Interviewer: The target is a Gcp-like domain-containing protein from a Rhodospirillaceae bacterium.

Target sequence: MALESATQGCSVAVWRDGTVLAHREAIATRAQAEILMPMVQAVRVEAGISFAEVEMFAVTVGPGSFTGVRVGLATARALGLAAARPVAGVTTSEAVAWAVGTKSREEHLVVVLLDSFRSDVYVQPFRLTVQGPVPLGPVRALVPSALTDFLADLPAPAVLAGNVRPVGVLPATIAGIAEETHPQAWAVAAVAAAREEMGQRRTPEPLYLRPPDVTGPSSRSEGTPQGTPRCF

Starting minibinder: NELKKLKKIMKIYLKKNGIDSDEFDIIFDFITDDDDDDDDDSKIIFKIFKDIVKILAEVKGTDDDDDVETLYDILSALAKNL

In silico complex, binder last:
């Protein structure tokens, strides 16, 4: 069972052997705590399983909203504790990249861009493979000028994904823009299952992306609806 | 404060059910590691703990247990006072 609440919404999925048995999602800015656990129950009932039948819980660890990441992690770890089952962490960027990869059989680069609600953008590049997305580096926080330079220096053509979109001329390295703007719990489950098969389970610990140089957080509207991308 | 009372009650309940309290301490510290305006965080914390009790009762087959109902009522009362 997978939980996702790192962005301005939440979702839950039950996954079994490559099949999504049940999936729900909602837009829930600042209300993830109120809706996440009712959604877990609804998905469990729809899938026709008990919590005792869940073999593993999976959850997004970030990057994302500070409150949303904490609510998701606390809920998933609490479920694992109560059911005596392991909990796997998945990055928000991995889940987005996985969903992009299900629509393409070609190996190419995907760069996931996520809103930080600050002046910077969370950036992570992936190479799509038949085994899923392979990270080419850690999640980075880049200001728009550095992001433009990063995209221009990519070693191969890339597709952009996530909730941050360009408004100007793109570097020649950018071949397109994917539809995937936010992570989904079914993709979280798929990443966790693939990593479990490879013995590479991530611990369910929050991914804190604070710059080494402490720049005070810039204020930005948190009221931006899910599915309305930030522009750069 | 009320959060310390909640932590103690939950640890007693988990220990009665043979559950490792070390993971609960990690979860509690993770949820409560916020220095600002505890009211909204406190409501989230109480809701998560109510859900833990409900799921544990379902897994153990003790949904009708008076101890489970009593604990749920205590948690609800603490949530109302925050």
């Amino acid at each position: 069972m997978a939980l996702e609440s790192a962005t301005q919404g939440c979702s839950v999925a039950v996954w079994r052997d490559g099949t999504v048995l049940a999936h729900r999602e909602a837009i829930a800015t600042r209300a993830q705590a109120e809706i996440l656990m009712p959604m877990v129950q609804a998905v469990r009932v729809e899938a026709g399983i008990s919590f005792a039948e869940v073999e593993m819980f999976a959850v997004t660890v970030g990057p994302g909203s500070f409150t949303g990441v904490r609510v998701g992690l606390a809920t998933a770890r609490a479920l694992g504790l109560a059911a005596a089952r392991p909990v796997a962490g998945v990055t928000t960027s991995e889940a987005v990249a996985w969903a992009v990869g299900t629509k393409s059989r070609e190996e190419h680069l995907v760069v996931v861009l996520l809103d930080s609600f600050r002046s910077d953008v969370y950036v992570q590049p992936f190479r799509l493979t038949v085994q899923g997305p392979v990270p080419l580096g850690p999640v980075r926080a880049l200001v728009p000028s550095a992001l433009t330079d990063f995209l221009a220096d990519l070693p191969a053509p890339a597709v952009l994904a996530g909730n941050v979109r360009p408004v100007g001329v793109l570097p020649a390295t950018i071949a397109g823009i994917a539809e995937e703007t936010h992570p989904q719990a079914w993709a979280v489950a798929a990443v966790a299952a693939a990593r479990e098969e490879m013995g590479q389970r991530r611990t369910p610990e929050p991914l804190y992306l604070r710059p080494p140089d402490v720049t005070g957080p810039s204020s930005r509207s948190e009221g931006t609806p899910q599915g309305t991308p930030r522009c750069f | 404060n009320e959060l310390k009372k909640l932590k103690k009650i939950m640890k007693i309940y988990l220990k009665k059910n043979g559950i490792d309290s070390d993971e609960f301490d990690i979860i509690f510290d993770f949820i409560t590691d916020d220095d600002d305006d505890d009211d909204d965080d406190s409501k989230i914390i109480f809701k998560i703990f109510k859900d833990i009790v409900k799921i544990l009762a379902e897994v153990k087959g003790t949904d009708d247990d008076d101890d489970v109902e009593t604990l749920y009522d205590i948690l609800s009362a603490l949530a109302k006072n925050l």

Designer: All structures and binding outcomes here come from computation, not measurement.

Interviewer: Is the first candidate, V59A, predicted to be a stronger binder?

Designer: No, weaker. V59, in binder helix 3, only grazes target F51, A52, A82 and A83. With alanine the complex cannot be modelled reliably, suggesting that even this light hydrophobic contact matters.

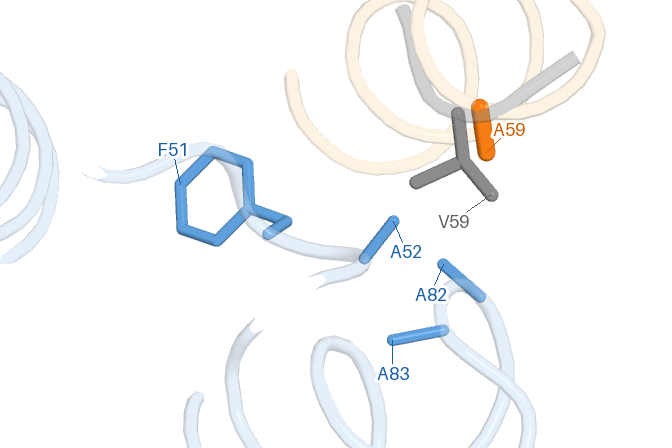
V59A beside target F51, A52, A82 and A83, with the old side chain gray, the new one orange and target residues blue. Here and below, any dashes link polar atoms that lie close in one sampled model; a bond that most other predictions lack is treated as absent in the text.

Interviewer: Tell me what E23W does to predicted affinity.

Designer: Lowers it. E23, in binder helix 2, forms a salt bridge with target R77 and rests against L81. Tryptophan leaves the placement uncertain, plausibly because it adds bulk and removes the complementary charge.

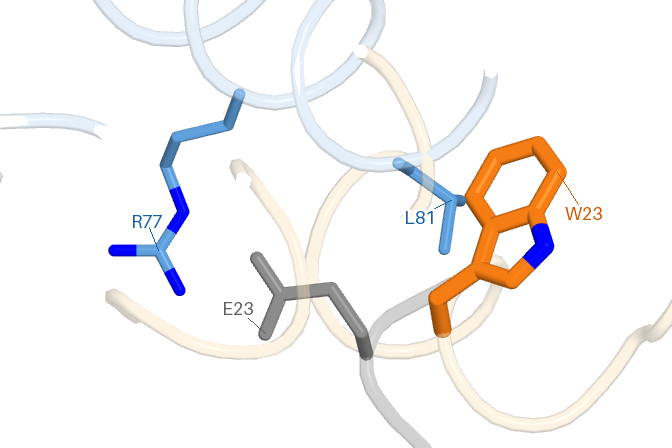
E23W laid onto the parent's pose, with target R77 and L81.

Interviewer: Is I31L favourable or unfavourable for predicted binding?

Designer: Favourable, so it enters the parent. This helix 2 position keeps touching target A74 but loses a backbone hydrogen bond to R70. Binder I27 and F30 gain contact with A74, and I44 with E34, while I55 loses target M37 and L79. Removing isoleucine's branch near the backbone may let the helix settle differently.

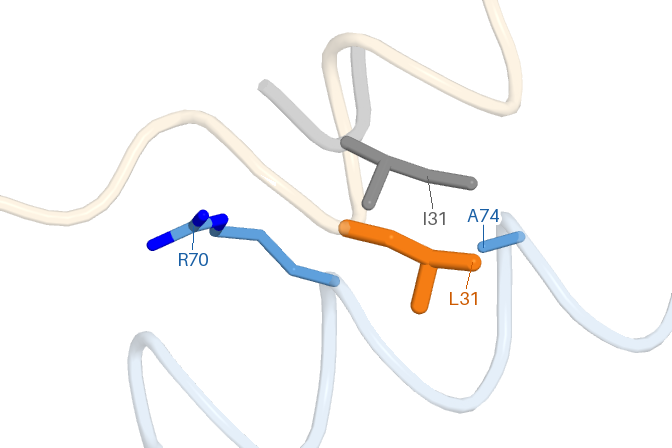
I31L with target R70 and A74.

Interviewer: Is K47I expected to bind worse than the parent?

Designer: Yes, worse. Binder K47, in helix 3, initially hydrogen-bonds to the backbone of target E34, but has no lasting partner in this parent. Isoleucine gives no dependable pose, which the contacts don't explain.

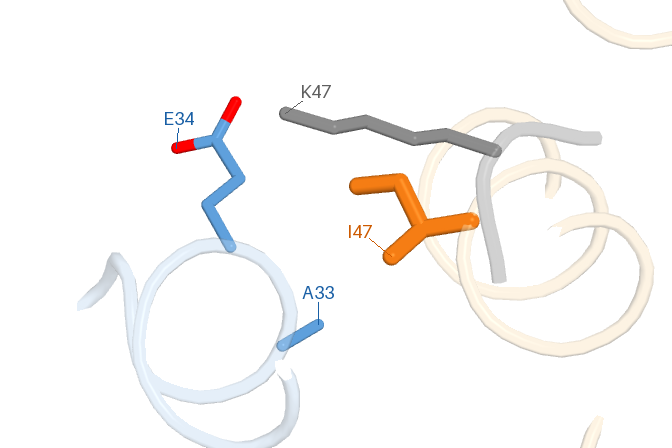
K47I with target A33 and E34.

Interviewer: Does D20Y give a stronger binder in the predictions?

Designer: No, a much weaker one. Binder D20 sits in a loop and just brushes target L81. With tyrosine, no convincing complex emerges. Perhaps the loop needs a small polar residue to hold its shape.

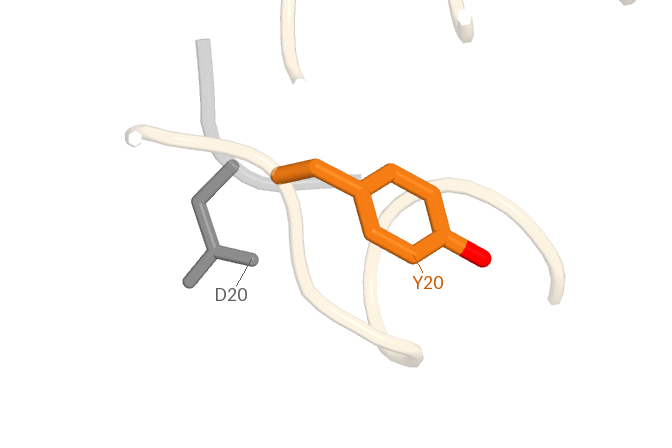
D20Y laid onto the parent's pose, with no target residue close enough to draw.

Interviewer: What does I55L do to computed affinity?

Designer: Lowers it. Binder I55, in helix 3, lies against target F51, whereas the leucine candidate has no reliable placement. Both side chains are hydrophobic and equal in size, so shape probably matters here.

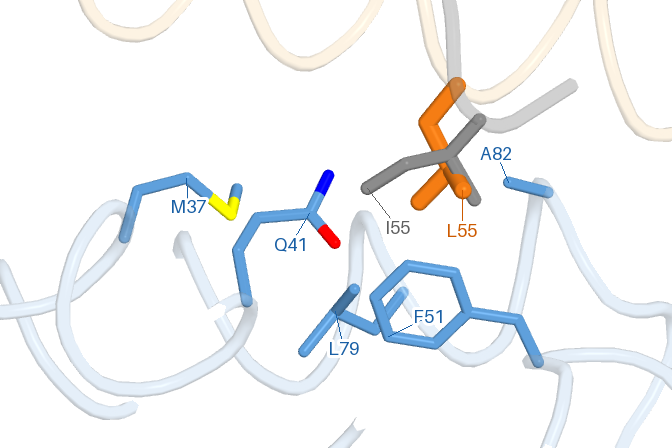
I55L with target M37, Q41, F51, L79 and A82.

Interviewer: State whether D33Y is predicted to be favourable or unfavourable.

Designer: Neither; it looks neutral, and the parent stays. The binder's loop aspartate hardly reaches target R70, while tyrosine lies against F66 and R70. The added packing may merely offset losing a negative charge near arginine.

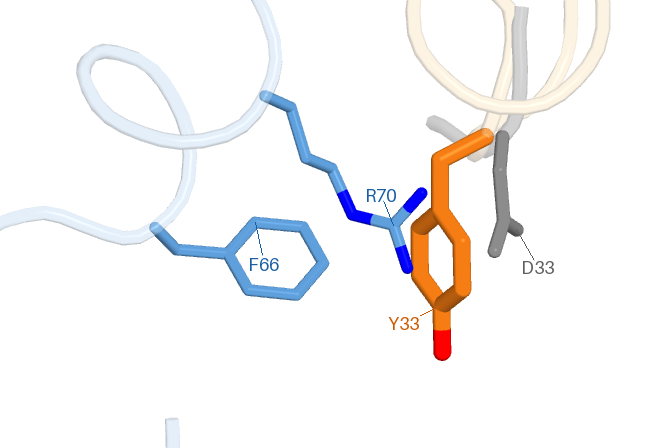
D33Y with target F66 and R70.

Interviewer: Is K60R modelled as binding worse than the parent?

Designer: No, better, and it carries forward. The lysine in binder helix 3 has no consistent contact. Arginine hydrogen-bonds to the backbone of target L81 and A82 and touches A84, probably helped by its broad, donor-rich tip. Binder V59 also gains contact with target A52, although F30 loses a backbone hydrogen bond to R70.

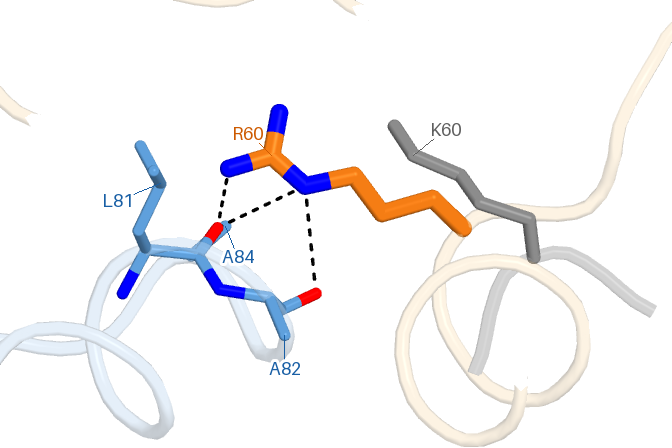
K60R with target L81, A82 and A84.

Interviewer: Is D51N a stronger binder by prediction?

Designer: No, far weaker. Either residue at this helix 3 position touches target M37. Binder F30 regains its backbone bond to target R70 but stops packing against it, D29 loses its own backbone bond there, and I52 loses target L79. The charge may help position the binder, though the M37 contact doesn't show how.

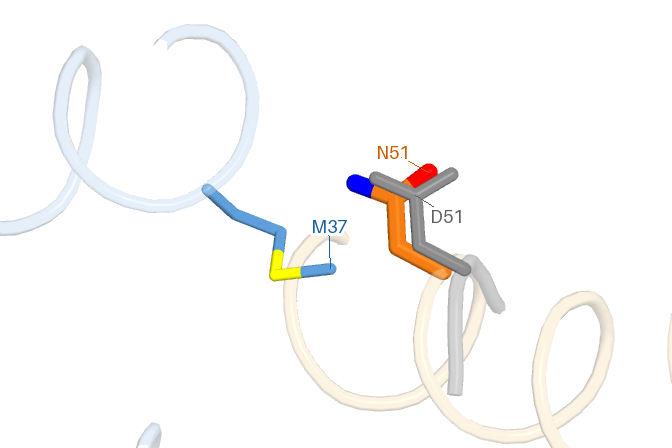
D51N with target M37.

Interviewer: Tell me how I55Y changes expected affinity.

Designer: It lowers it sharply. Binder I55 now nestles against target F51 and A82, and tyrosine leaves the docking unresolved. Taken with the leucine result, this suggests a snug site suited to isoleucine's shape.

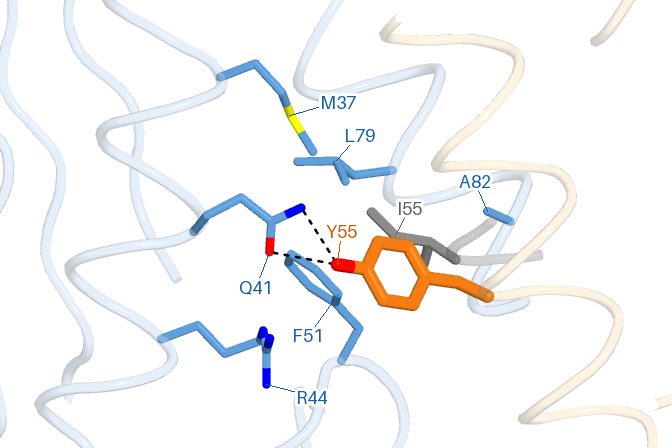
I55Y with target M37, Q41, R44, F51, L79 and A82.

Interviewer: Do the predictions make R60V favourable or unfavourable?

Designer: Strongly unfavourable. Valine's short side chain cannot reproduce binder R60's hydrogen bonds to the backbone of target L81 and A82, and no trustworthy pose remains. Since lysine also ranks below arginine, both reach and bonding geometry seem important.

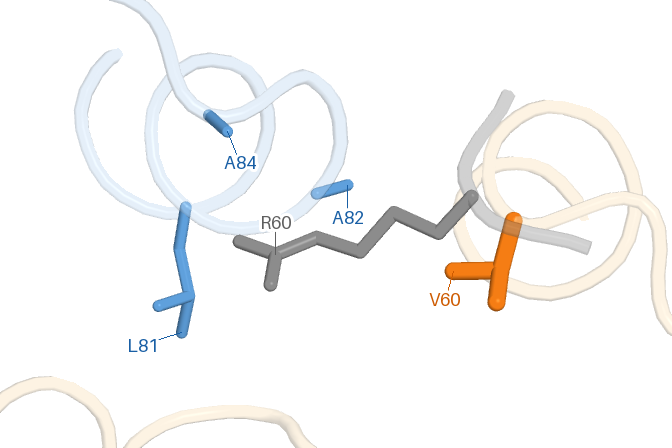
R60V with target L81, A82 and A84.

Interviewer: Is L31F predicted to bind worse than the parent?

Designer: No, about equally, and leucine stays. Both binder residues rest on target A74. There seems to be room for a ring, but it finds no additional partner.

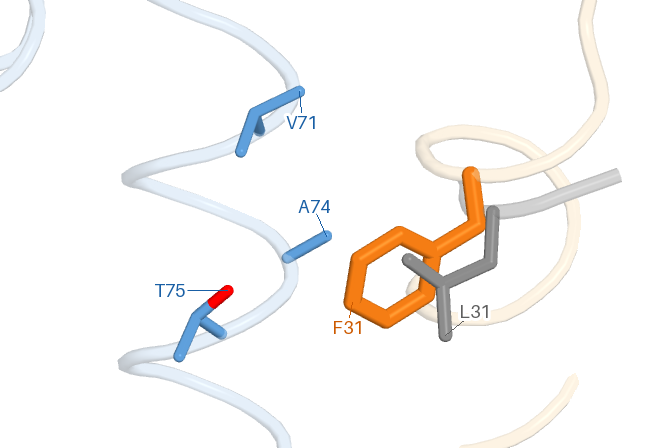
L31F with target V71, A74 and T75.

Interviewer: Is I52V expected to bind more strongly?

Designer: No, more weakly. In binder helix 3, isoleucine covers target A78 and L79, while valine reaches only A78. Binder F30 recovers its backbone bond to R70, but that apparently cannot repay the lost hydrophobic packing.

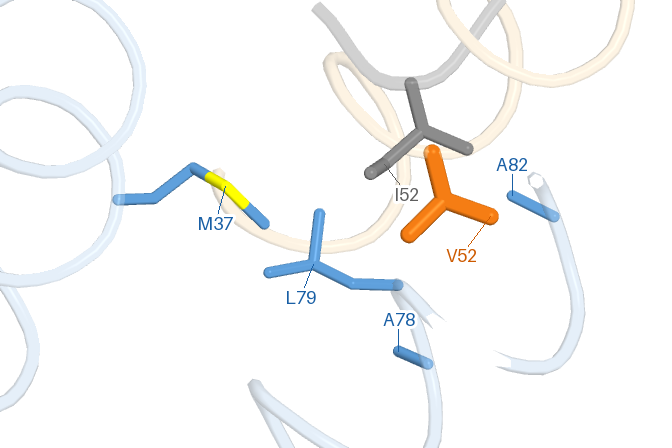
I52V with target M37, A78, L79 and A82.

Interviewer: What does K50M do to modelled affinity?

Designer: Raises it, so this becomes the parent. Neither residue at this helix 3 position keeps contact with the target, so the interface offers no explanation. An effect on the binder's own helix is possible.

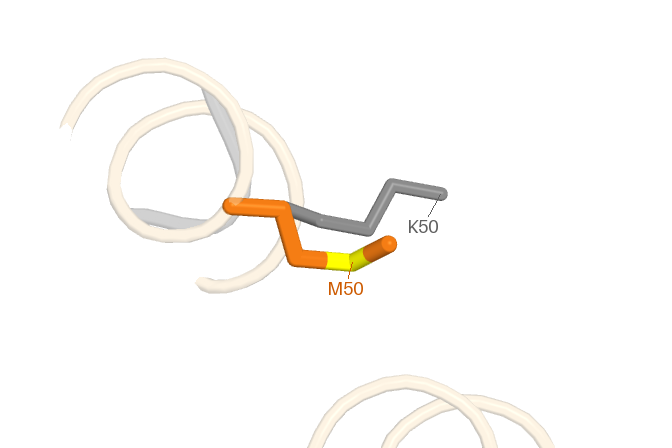
K50M, with no target residue close enough to draw.

Interviewer: On this parent, is D51N computed to be favourable or unfavourable?

Designer: Very unfavourable again. The contact with target M37 survives, but binder D29 loses its backbone bond to R70, F30 its packing there, and I44 its contact with E34. Repeated disruption around R70 suggests that this aspartate matters beyond its immediate neighbour.

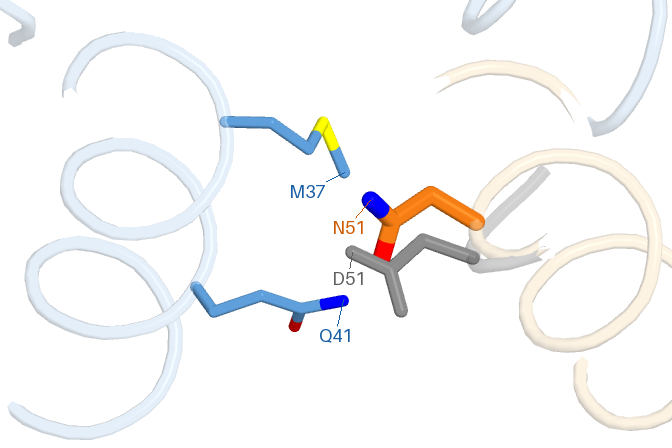
D51N with target M37 and Q41.

Interviewer: Is L14M worse than the parent in predicted binding?

Designer: Yes, much worse. Leucine in binder helix 1 only skims target L81. Methionine packs against it, but binder R60 loses contact with target A84. That exchange hardly explains so large a drop; leucine may also support the binder's fold.

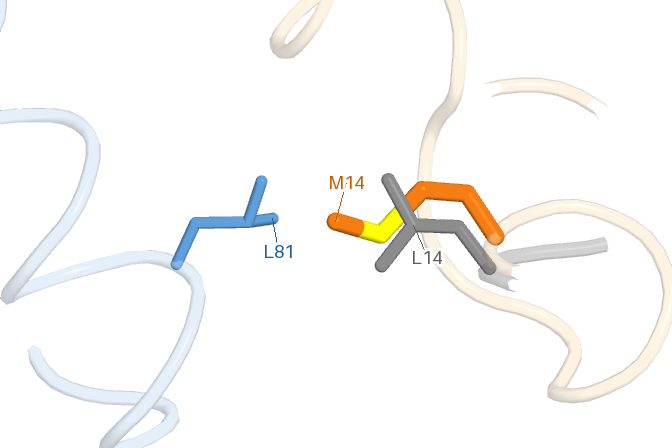
L14M with target L81.

Interviewer: Is F30L predicted to be a stronger binder?

Designer: Yes, stronger, and it is kept. Phenylalanine in binder helix 2 touches target R70, L73, A74, R77 and P206. Leucine gives up R77 and P206, retains the others and makes a backbone hydrogen bond to R70. The smaller side chain may seat the helix better.

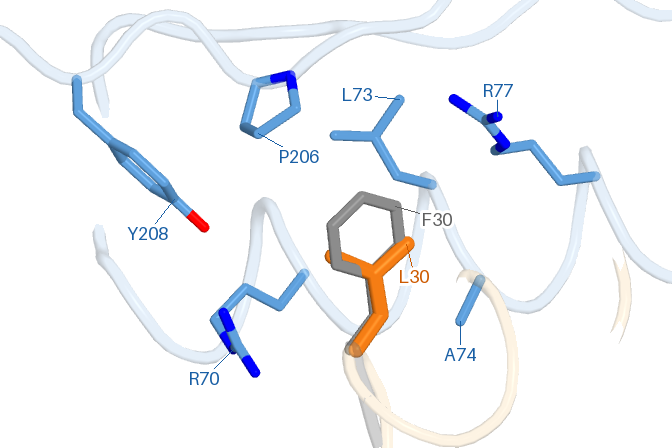
F30L with target R70, L73, A74, R77, P206 and Y208.

Interviewer: Tell me what A79Y does to expected affinity.

Designer: Raises it, and it joins the parent. Neither residue at this position in binder helix 4 steadily touches the target, and binder D33 loses a salt bridge it had formed with target R70. The contacts leave the gain unexplained.

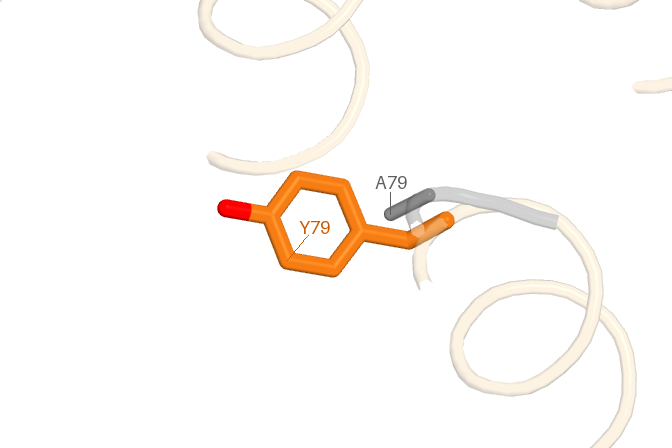
A79Y, with no target residue close enough to draw.

Interviewer: Which design is best overall?

Designer: The one carrying F30L+I31L+K50M+K60R+A79Y. Its predicted binding is far better than the starting design's, and its interface is modelled with confidence.

Final sequence: NELKKLKKIMKIYLKKNGIDSDEFDIIFDLLTDDDDDDDDDSKIIFKIFMDIVKILAEVRGTDDDDDVETLYDILSALYKNL

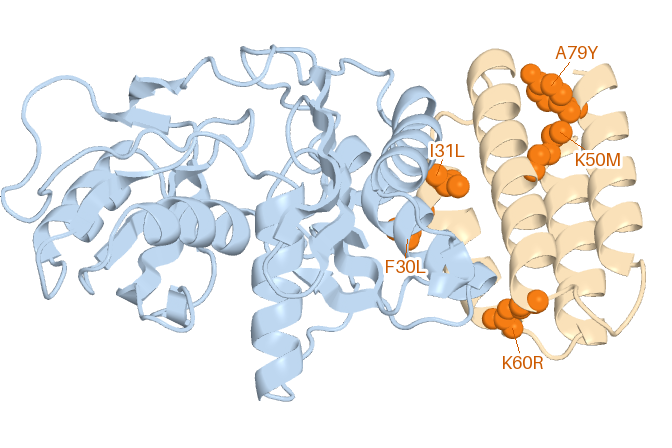
The whole final complex, with the target pale blue, the binder pale orange and side chains that differ from the start as orange spheres.

Interviewer: What does this target want from a binder?

Designer: The predictions favour well-fitted hydrophobic side chains along the target helix running from R70 to A83. In binder helix 2, that means I27, leucine at 30, and leucine or phenylalanine at 31, all meeting target A74. In helix 3, I52 covers target A78 and L79, I55 meets F51 and A82, L56 rests on A82, and V59 reaches F51, A52 and A83.

Polar contacts accompany that packing: binder E23 pairs with target R77, R60 bonds to the backbone of L81 and A82, and the backbone at 29 and 30 engages R70. The predictions also favour keeping binder L14, D20, K47 and especially D51, and adding M50 and Y79, for reasons the contacts leave unclear.

They argue against shortening binder residues 52, 59 or 60, swapping I55 for leucine or tyrosine, putting bulky aromatics at 20 or 23, and replacing D51 with its neutral amide.